# A minibinder against a ClbS/DfsB family four-helix bundle

The target was a ClbS/DfsB family protein from a Candidatus Heimdallarchaeota archaeon, possibly just one domain of it: MNEEISLEKKIDNMKKTTEFLLALDESFTLPNGWKTKDLLLHLWSWDDEFVKICQFKMKDSLDKCEFEFQSMKMEYSEWNDYVLDKMKDITFKEAKVKFKETRQKIIGLFEELIKKPEIVEDEKSSYRTDKILDLWQHDKQHLEAGGAKIEF

The starting binder had 90 residues: MSIETILTLIRRYRNGEISRDEFREELRKFAEEIREKIARHGNEEDREEAEELLDEFLDALKKVDDDEDLEELERLMEKLFAHFMPFIMG

Co-folded model of the target and the binder:
Amino acid sequence: MNEEISLEKKIDNMKKTTEFLLALDESFTLPNGWKTKDLLLHLWSWDDEFVKICQFKMKDSLDKCEFEFQSMKMEYSEWNDYVLDKMKDITFKEAKVKFKETRQKIIGLFEELIKKPEIVEDEKSSYRTDKILDLWQHDKQHLEAGGAKIEF
Amino acid sequence: MSIETILTLIRRYRNGEISRDEFREELRKFAEEIREKIARHGNEEDREEAEELLDEFLDALKKVDDDEDLEELERLMEKLFAHFMPFIMG
Repeated sequence: MNEEISLEKKIDNMKKTTEFLLALDESFTLPNGWKTKDLLLHLWSWDDEFVKICQFKMKDSLDKCEFEFQSMKMEYSEWNDYVLDKMKDITFKEAKVKFKETRQKIIGLFEELIKKPEIVEDEKSSYRTDKILDLWQHDKQHLEAGGAKIEF
Repeated sequence: MSIETILTLIRRYRNGEISRDEFREELRKFAEEIREKIARHGNEEDREEAEELLDEFLDALKKVDDDEDLEELERLMEKLFAHFMPFIMG
């Protein structure tokens, strides 16, 4: 049985997976054929959507979270393919910059969220803070699928 | 299947554009996709929470009759996506 991970530990885990991701060279390969550039762009696109969740939660006055993938009426797999096709000409170096900048932003927003008890303790929210902060597990899943050994 | 696809299915059902059988089957497929994703990647607690929410969703689907019932389905759908988004987004 896994013990519940604290919110602070979830953020620490995300910092660790981010270090792994930024240390990858271009040749890391996932079973679906994605290379490092593809993975970083994929993660960047979802980090950007999670920024919108955080902004919604902090403003409290917003009626709905406005995701870009929903506004384009795409299924997850279509959105993932769309992002990689749209960004196909970006270099690995540019993809790394995009990922790093957006990841720094989302980690900062997570750090702000956990300091607000009224947001953290709202168990009726569709966007519970403890579940949103599980985003690091998505990194872990991809890293392990490509052969990385993630011990946390 | 995305949350937008499911919300579109609810709207189409509300407007009479698809049958009740087709509507229920498509939403059942969605529930199976989530269950599969959580089983592969979730821990035991995540699986228990997912099964509880999926049971709630499927029960609401069986009982759907009026617009309030459809609003409850939309709420449960949003809750499922928000709770398990890191495991289902690919």

Let's begin with the site. The binder's fourth helix lay against the target's aromatic W46, F50, F67, F69 and Y76, bordered by a loop around Y127 and a helix running from K131 to H142. The binder's N-terminus sat near the target's Q70 to E75.

Every structure and binding verdict here came from computation, with nothing measured. Each trial was compared with the parent, the best design up to that point. Substitutions always refer to the binder, and the residues they touch belong to the target.

## The fourth helix and its neighbours

Trial 1 was I88V, where the isoleucine rested on Y76. With valine, engagement was predicted to be preserved, and the parent stayed. The shorter side chain only grazed Y76, suggesting that this contact contributed modestly.

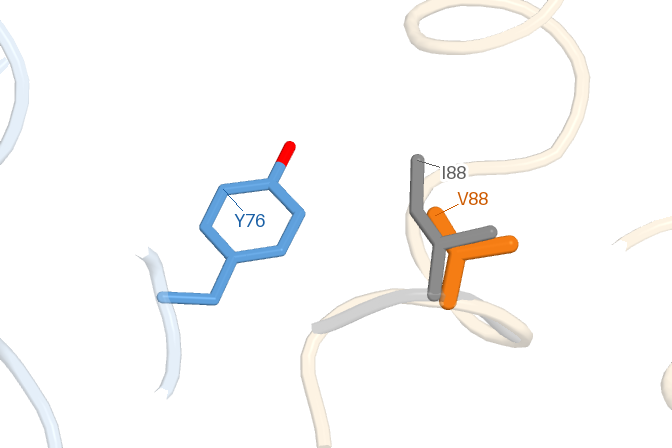
I88V beside the target's Y76, with the old side chain gray, the new one orange and target residues blue. Each close-up shows one of several predicted models, with close polar atoms joined by dashes; only those that persist from model to model count as bonds in the text.

Trial 2, P86I, replaced a proline lying against F50, D134 and L135. Incorporating it boosted predicted affinity, making this the parent. Isoleucine kept D134 and L135, while the binder's F81 gained F67 and F69. Replacing proline restores a backbone amide hydrogen, which may have helped the helix seat itself.

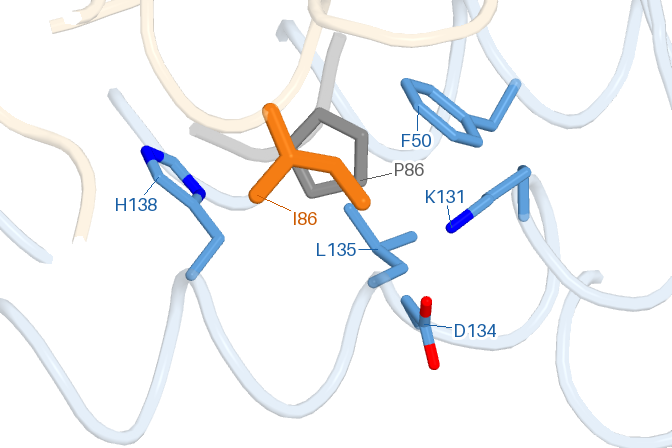
P86I with the target's F50, D134 and L135.

Trial 3 paired I3L with F81I. I3 had skimmed Q70, and F81 had touched F67, F69 and Y76. In their presence, modelled binding appeared unaffected, so neither was kept. L3 settled against Q70, while I81 scarcely reached Y76. Either the aromatic contacts were dispensable or the changes offset each other.

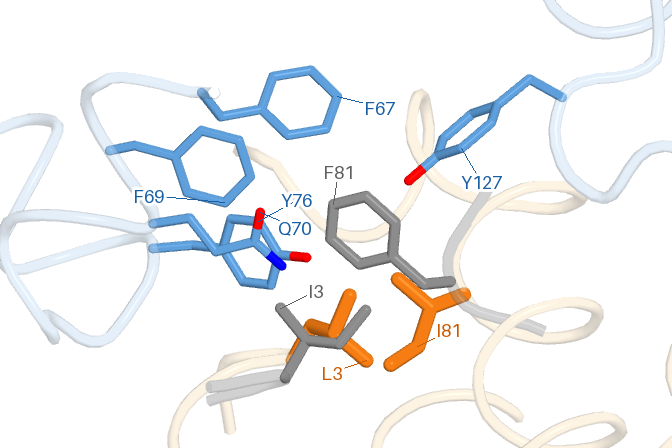
F81I and I3L with the target's F67, F69, Q70 and Y76.

Trial 4, A82G, removed a methyl group that pressed on Y127. When it was introduced, the predicted complex was tighter, and it was carried forward. Glycine lightly brushed S126, Y127, K131 and I132. Perhaps the methyl had crowded the target's loop.

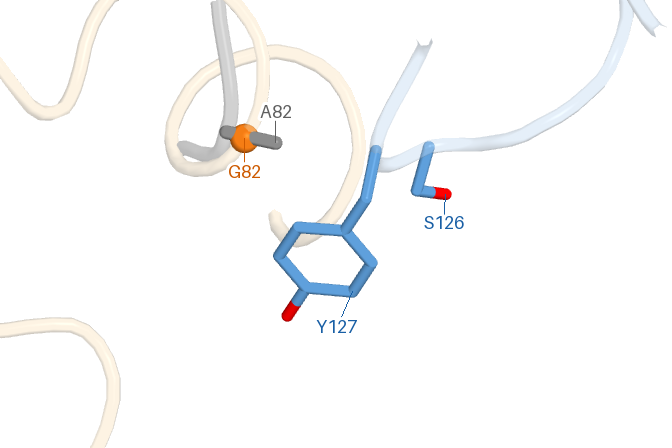
A82G beside the target's S126 and Y127.

Trial 5 combined E78H and I86Q. E78 had touched S126 and hydrogen-bonded to Y127, and I86 now contacted D134, L135 and Q137. The computed verdict was affinity-reducing, and the pair was dropped. H78 still bonded to Y127, and Q86 bonded to Q137 but left D134 and L135. A polar amide may cover that surface poorly, though either substitution could have been responsible.

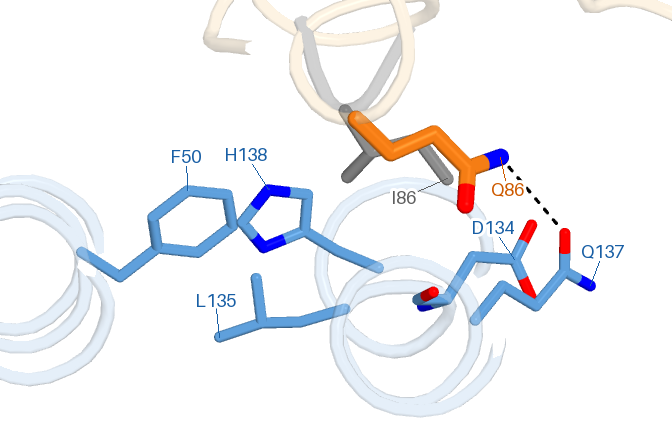
I86Q with the target's D134, L135 and Q137.

Trial 6 brought E49D, R75Q, E78D and M85Q. E49 had formed a salt bridge with K131, R75 had grazed S126, E78 had held S126 and Y127, and M85 had nestled among W46, F50, I53 and F67. With these four, engagement was predicted to be impaired, and the parent stood. D49 kept the bridge, but Q75 lost contact and D78 lost Y127. Q85 bonded to Y76 while keeping only F50 of its hydrophobic partners. Weaker packing there was one plausible cause.

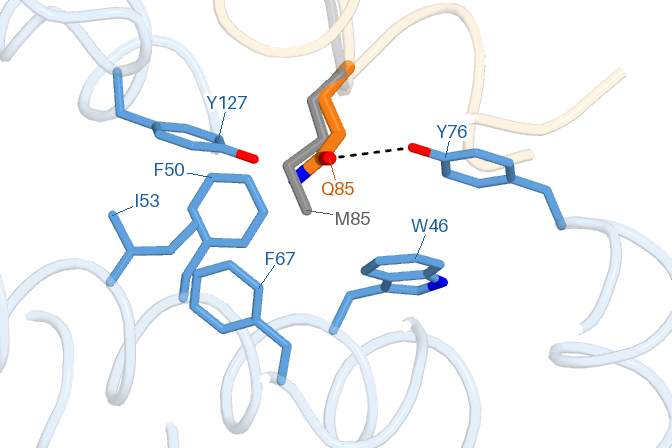
M85Q with the target's W46, F50, I53, F67 and Y76.

Trial 7 was I86L alone, at the position touching D134, L135 and Q137. Incorporating it reduced predicted affinity, so isoleucine remained. Leucine kept D134 and L135 but missed Q137. These side chains are isomers, and leucine suits helices well, so shape probably mattered beyond hydrophobicity or the removal of proline.

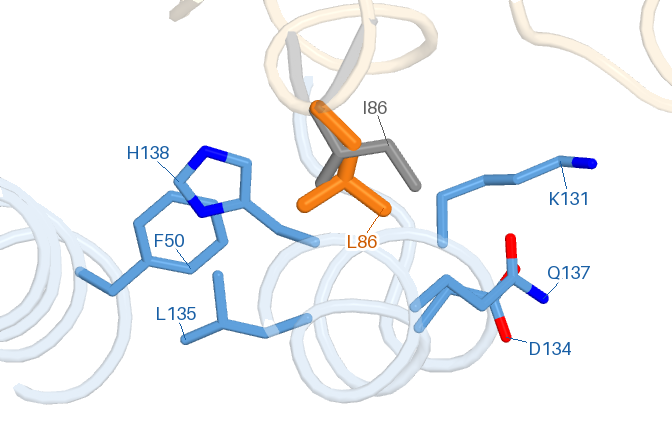
I86L with the target's D134, L135 and Q137.

## The C-terminal tip and the rim

Trial 8 introduced E78K, K79R, M89D and G90D. E78 had engaged S126 and Y127, and K79 had skimmed S126. M89 had lain against W46, F50 and H138, while G90's backbone bonded to H42, H138 and H142. In their presence, modelled binding appeared greatly diminished, and all were discarded. The variant could not be placed reliably, so its contacts were unknown. Burying carboxylates at the tip could be costly, but no substitution was isolated.

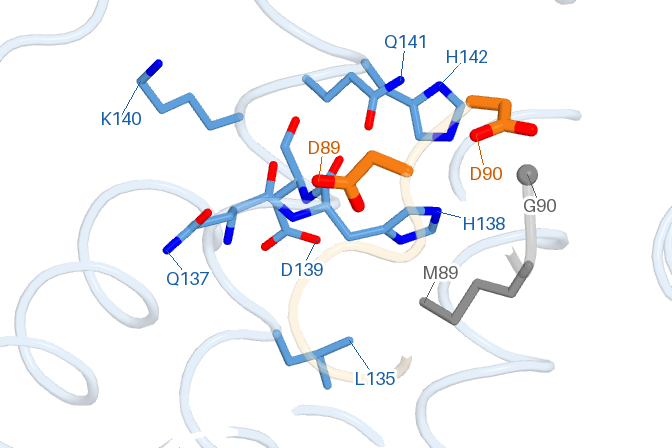
M89D and G90D, laid onto the earlier design's pose, near the target's L135, H138 and H142.

Trial 9, M89I, changed only that methionine, which touched W46, F50 and H138 and bonded through its backbone to N80. When isoleucine was introduced, the predicted complex was tighter, giving a new parent. I89 kept all but F50, and the binder's E4 gained a salt bridge with K73. A less flexible hydrophobic side chain may have been easier to hold in place.

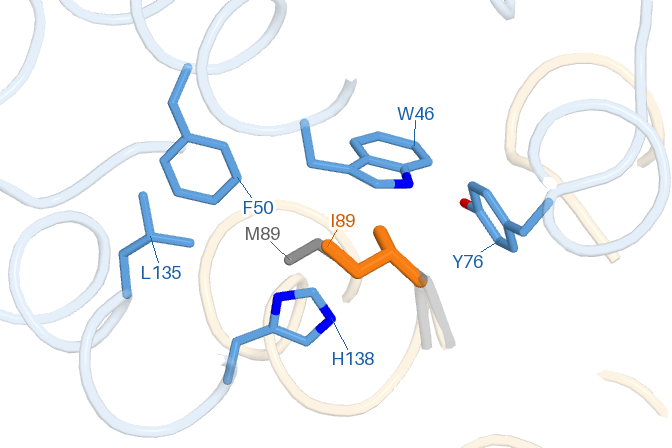
M89I with the target's W46, F50 and H138.

Trial 10 combined E78A, F81Y, M85R and I86V. E78 had held S126 and Y127, F81 and M85 had spread across the aromatic patch, and I86 had met D134, L135 and Q137. The set was computed to be affinity-reducing and was left behind. A78 lost contact, Y81 kept only Y76, R85 kept only F50 and Y127, and V86 exchanged L135 for H138. Charge in the aromatic patch was one suspect among several.

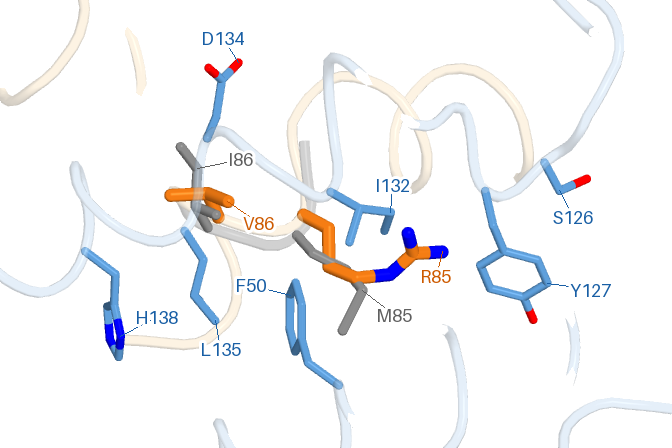
I86V and M85R with the target's F50, Y127, D134, L135 and H138.

Trial 11 was E49F with E78I, replacing the glutamates that bridged to K131 and bonded to Y127. With this pair, engagement was predicted to be severely impaired, and the parent stayed. F49 leaned on K131 without pairing its charge, and I78 hardly reached the loop. This rim seemed to prefer polar partners, although we could not divide the loss between them.

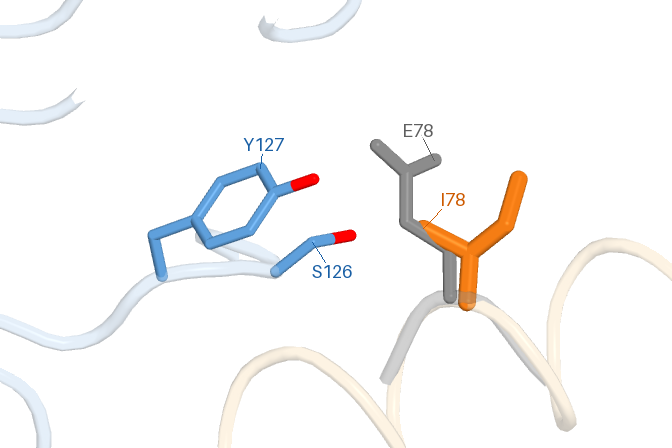
E78I beside the target's S126 and Y127.

Trial 12 paired H41G with H83N. H41 had rested on Q141, and H83 on R128 and K131. Incorporating both boosted predicted affinity, and both went forward. G41 only brushed Q141. N83 kept its partners and hydrogen-bonded to R128's backbone, while its own backbone bonded to that of S126. A small amide may suit this loop, but relief of crowding at position 41 could also have helped.

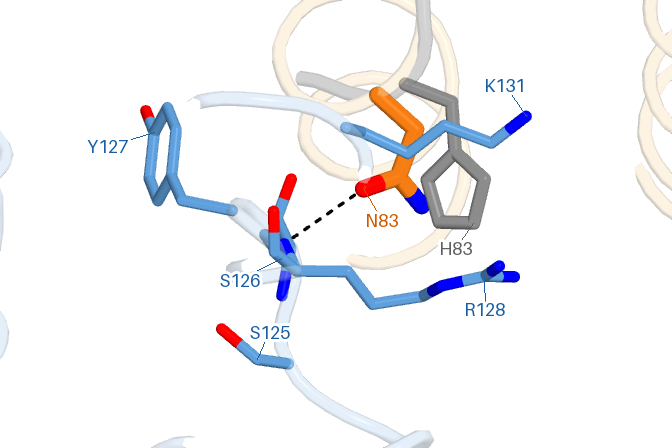
H83N with the target's S126, R128 and K131.

Trial 13, M85G, removed the side chain lying among W46, F50, I53, F67 and Y127. In its presence, modelled binding appeared diminished, so methionine stayed. Glycine made no lasting contact. This single change supported what the glutamine and arginine variants had suggested: the pocket probably needed hydrophobic filling.

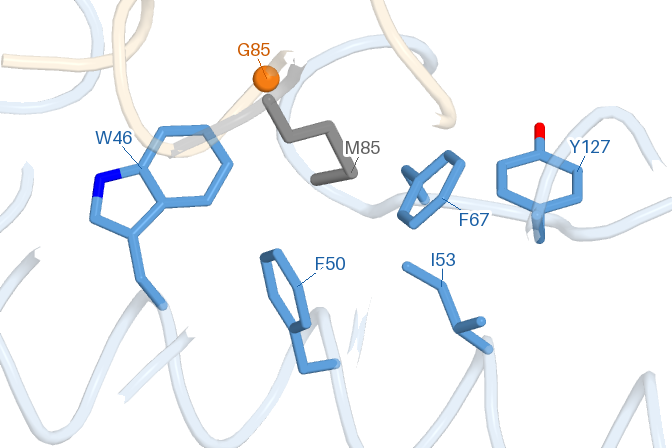
M85G with the target's W46, F50, I53, F67 and Y127.

## The first helix and the flanks

Trial 14, E4Q, neutralized a binder glutamate resting on K73. When it was introduced, the predicted complex was essentially no different, and the parent stood. Glutamine also lay against K73, so the charge apparently added little.

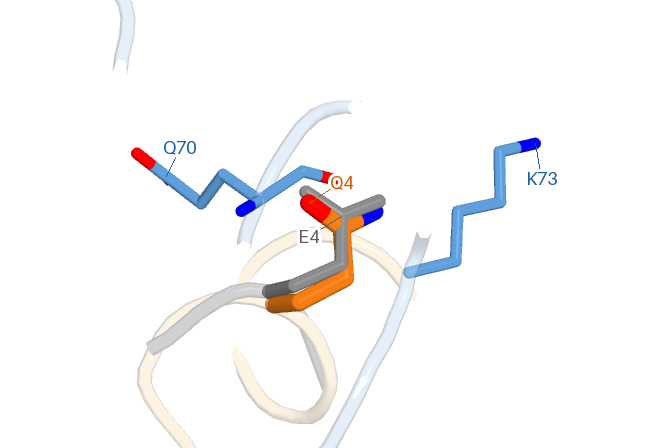
E4Q beside the target's Q70 and K73.

Trial 15 was I3F, where isoleucine touched F69 and Q70 and bonded through its backbone to Y76. It was computed to be affinity-neutral and was not retained. Phenylalanine kept only the backbone bond, suggesting that side-chain packing here was secondary.

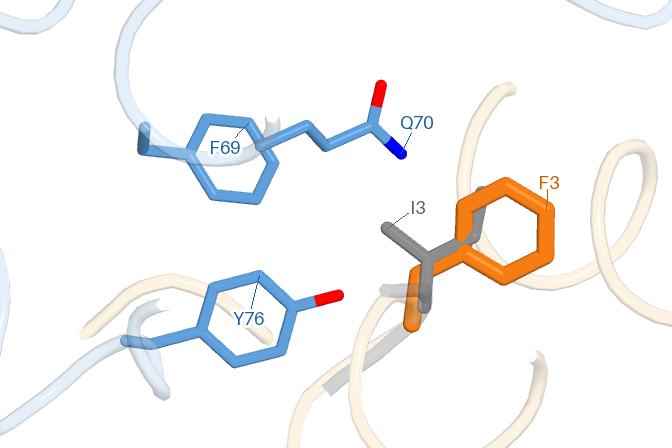
I3F with the target's F69, Q70 and Y76.

Trial 16 brought I6F, E45Q, K62Y and I88L. I6 and K62 had no persistent target contacts, E45 had grazed the target's E3, and I88 had rested on Y76. With these four, engagement was predicted to be enhanced, and they formed the new parent. Only L88 touched the target, again at Y76, while the binder's M1, S2 and E4 gained hydrogen bonds to Y76, M74 and Q70, respectively. Removing a negative charge near the target's E3 may have helped, but the contacts singled out no cause.

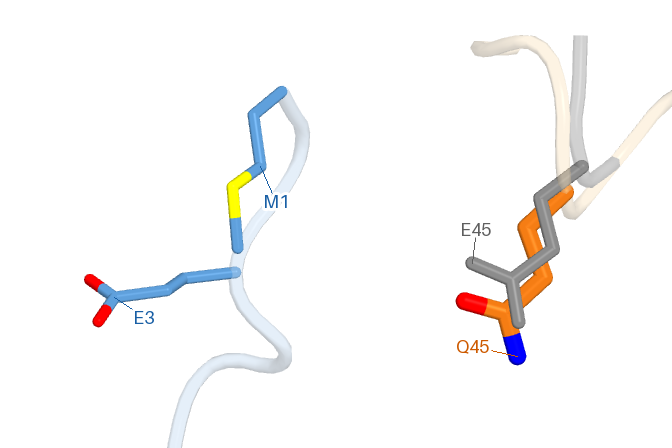
E45Q near the target's M1 and E3.

Trial 17, D46Y, replaced an aspartate that bridged to K131 but sat near the like-charged D134. Incorporating it left predicted affinity about the same, so it was not adopted. Tyrosine lay against both and hydrogen-bonded to D134, plausibly compensating for the lost bridge.

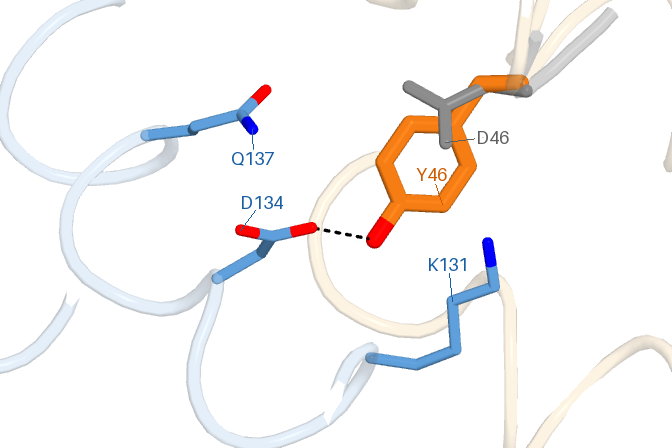
D46Y with the target's K131 and D134.

Trial 18, K79I, changed a lysine resting on K124. In its presence, modelled binding appeared unaffected, and the parent remained. Isoleucine touched S126 instead, apparently exchanging one peripheral contact for another.

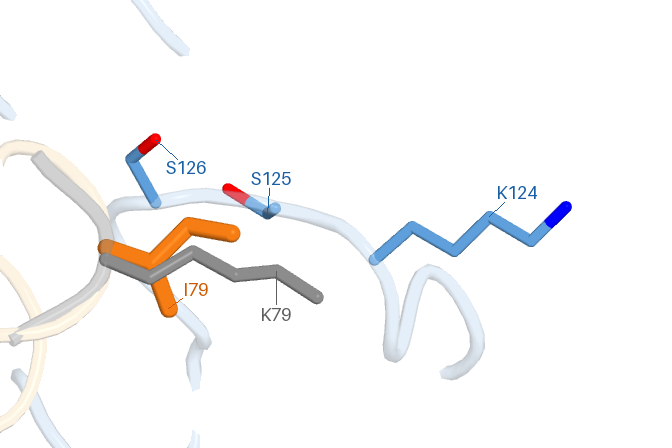
K79I beside the target's K124 and S126.

## The whole interface

The best design came from trial 16, with a confidently modelled interface and far better predicted binding than the start. It carried I6F, H41G, E45Q, K62Y, A82G, H83N, P86I, I88L and M89I.

Its sequence was: MSIETFLTLIRRYRNGEISRDEFREELRKFAEEIREKIARGGNEQDREEAEELLDEFLDALYKVDDDEDLEELERLMEKLFGNFMIFLIG

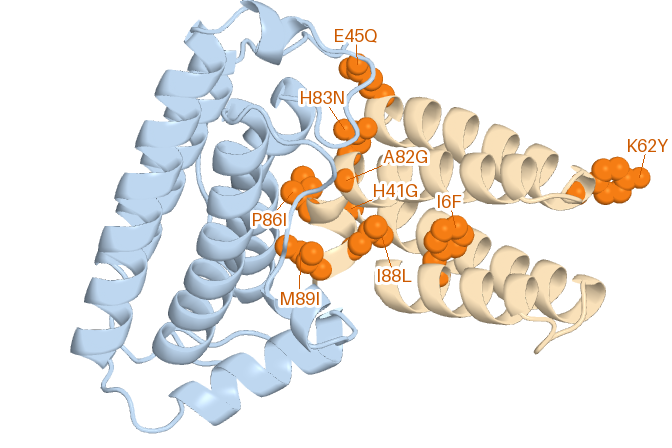
The final complex, with the target pale blue, the binder pale orange and side chains that differ from the start as orange spheres.

So what did this target want? The predictions favored hydrophobic side chains on the binder's fourth helix: methionine at 85 against W46, F50 and F67, isoleucine at 86 against L135 and Q137, and isoleucine at 89 against W46 and H138. The backbone of the binder's G90 met the target's H42, H138 and H142.

Around the rim, they favored glycine at 82 and, with less certainty because these were never changed alone, asparagine at 83, an acid at 49 facing K131 and glutamate at 78. Binder positions 3, 4, 46, 79 and 88 tolerated the alternatives tried.

The predictions argued against emptying position 85, placing proline or leucine at 86, and making 49 and 78 hydrophobic together. Polar or charged replacements at 85, 86, 89 and 90 also looked unwise, although those were tested only alongside other substitutions.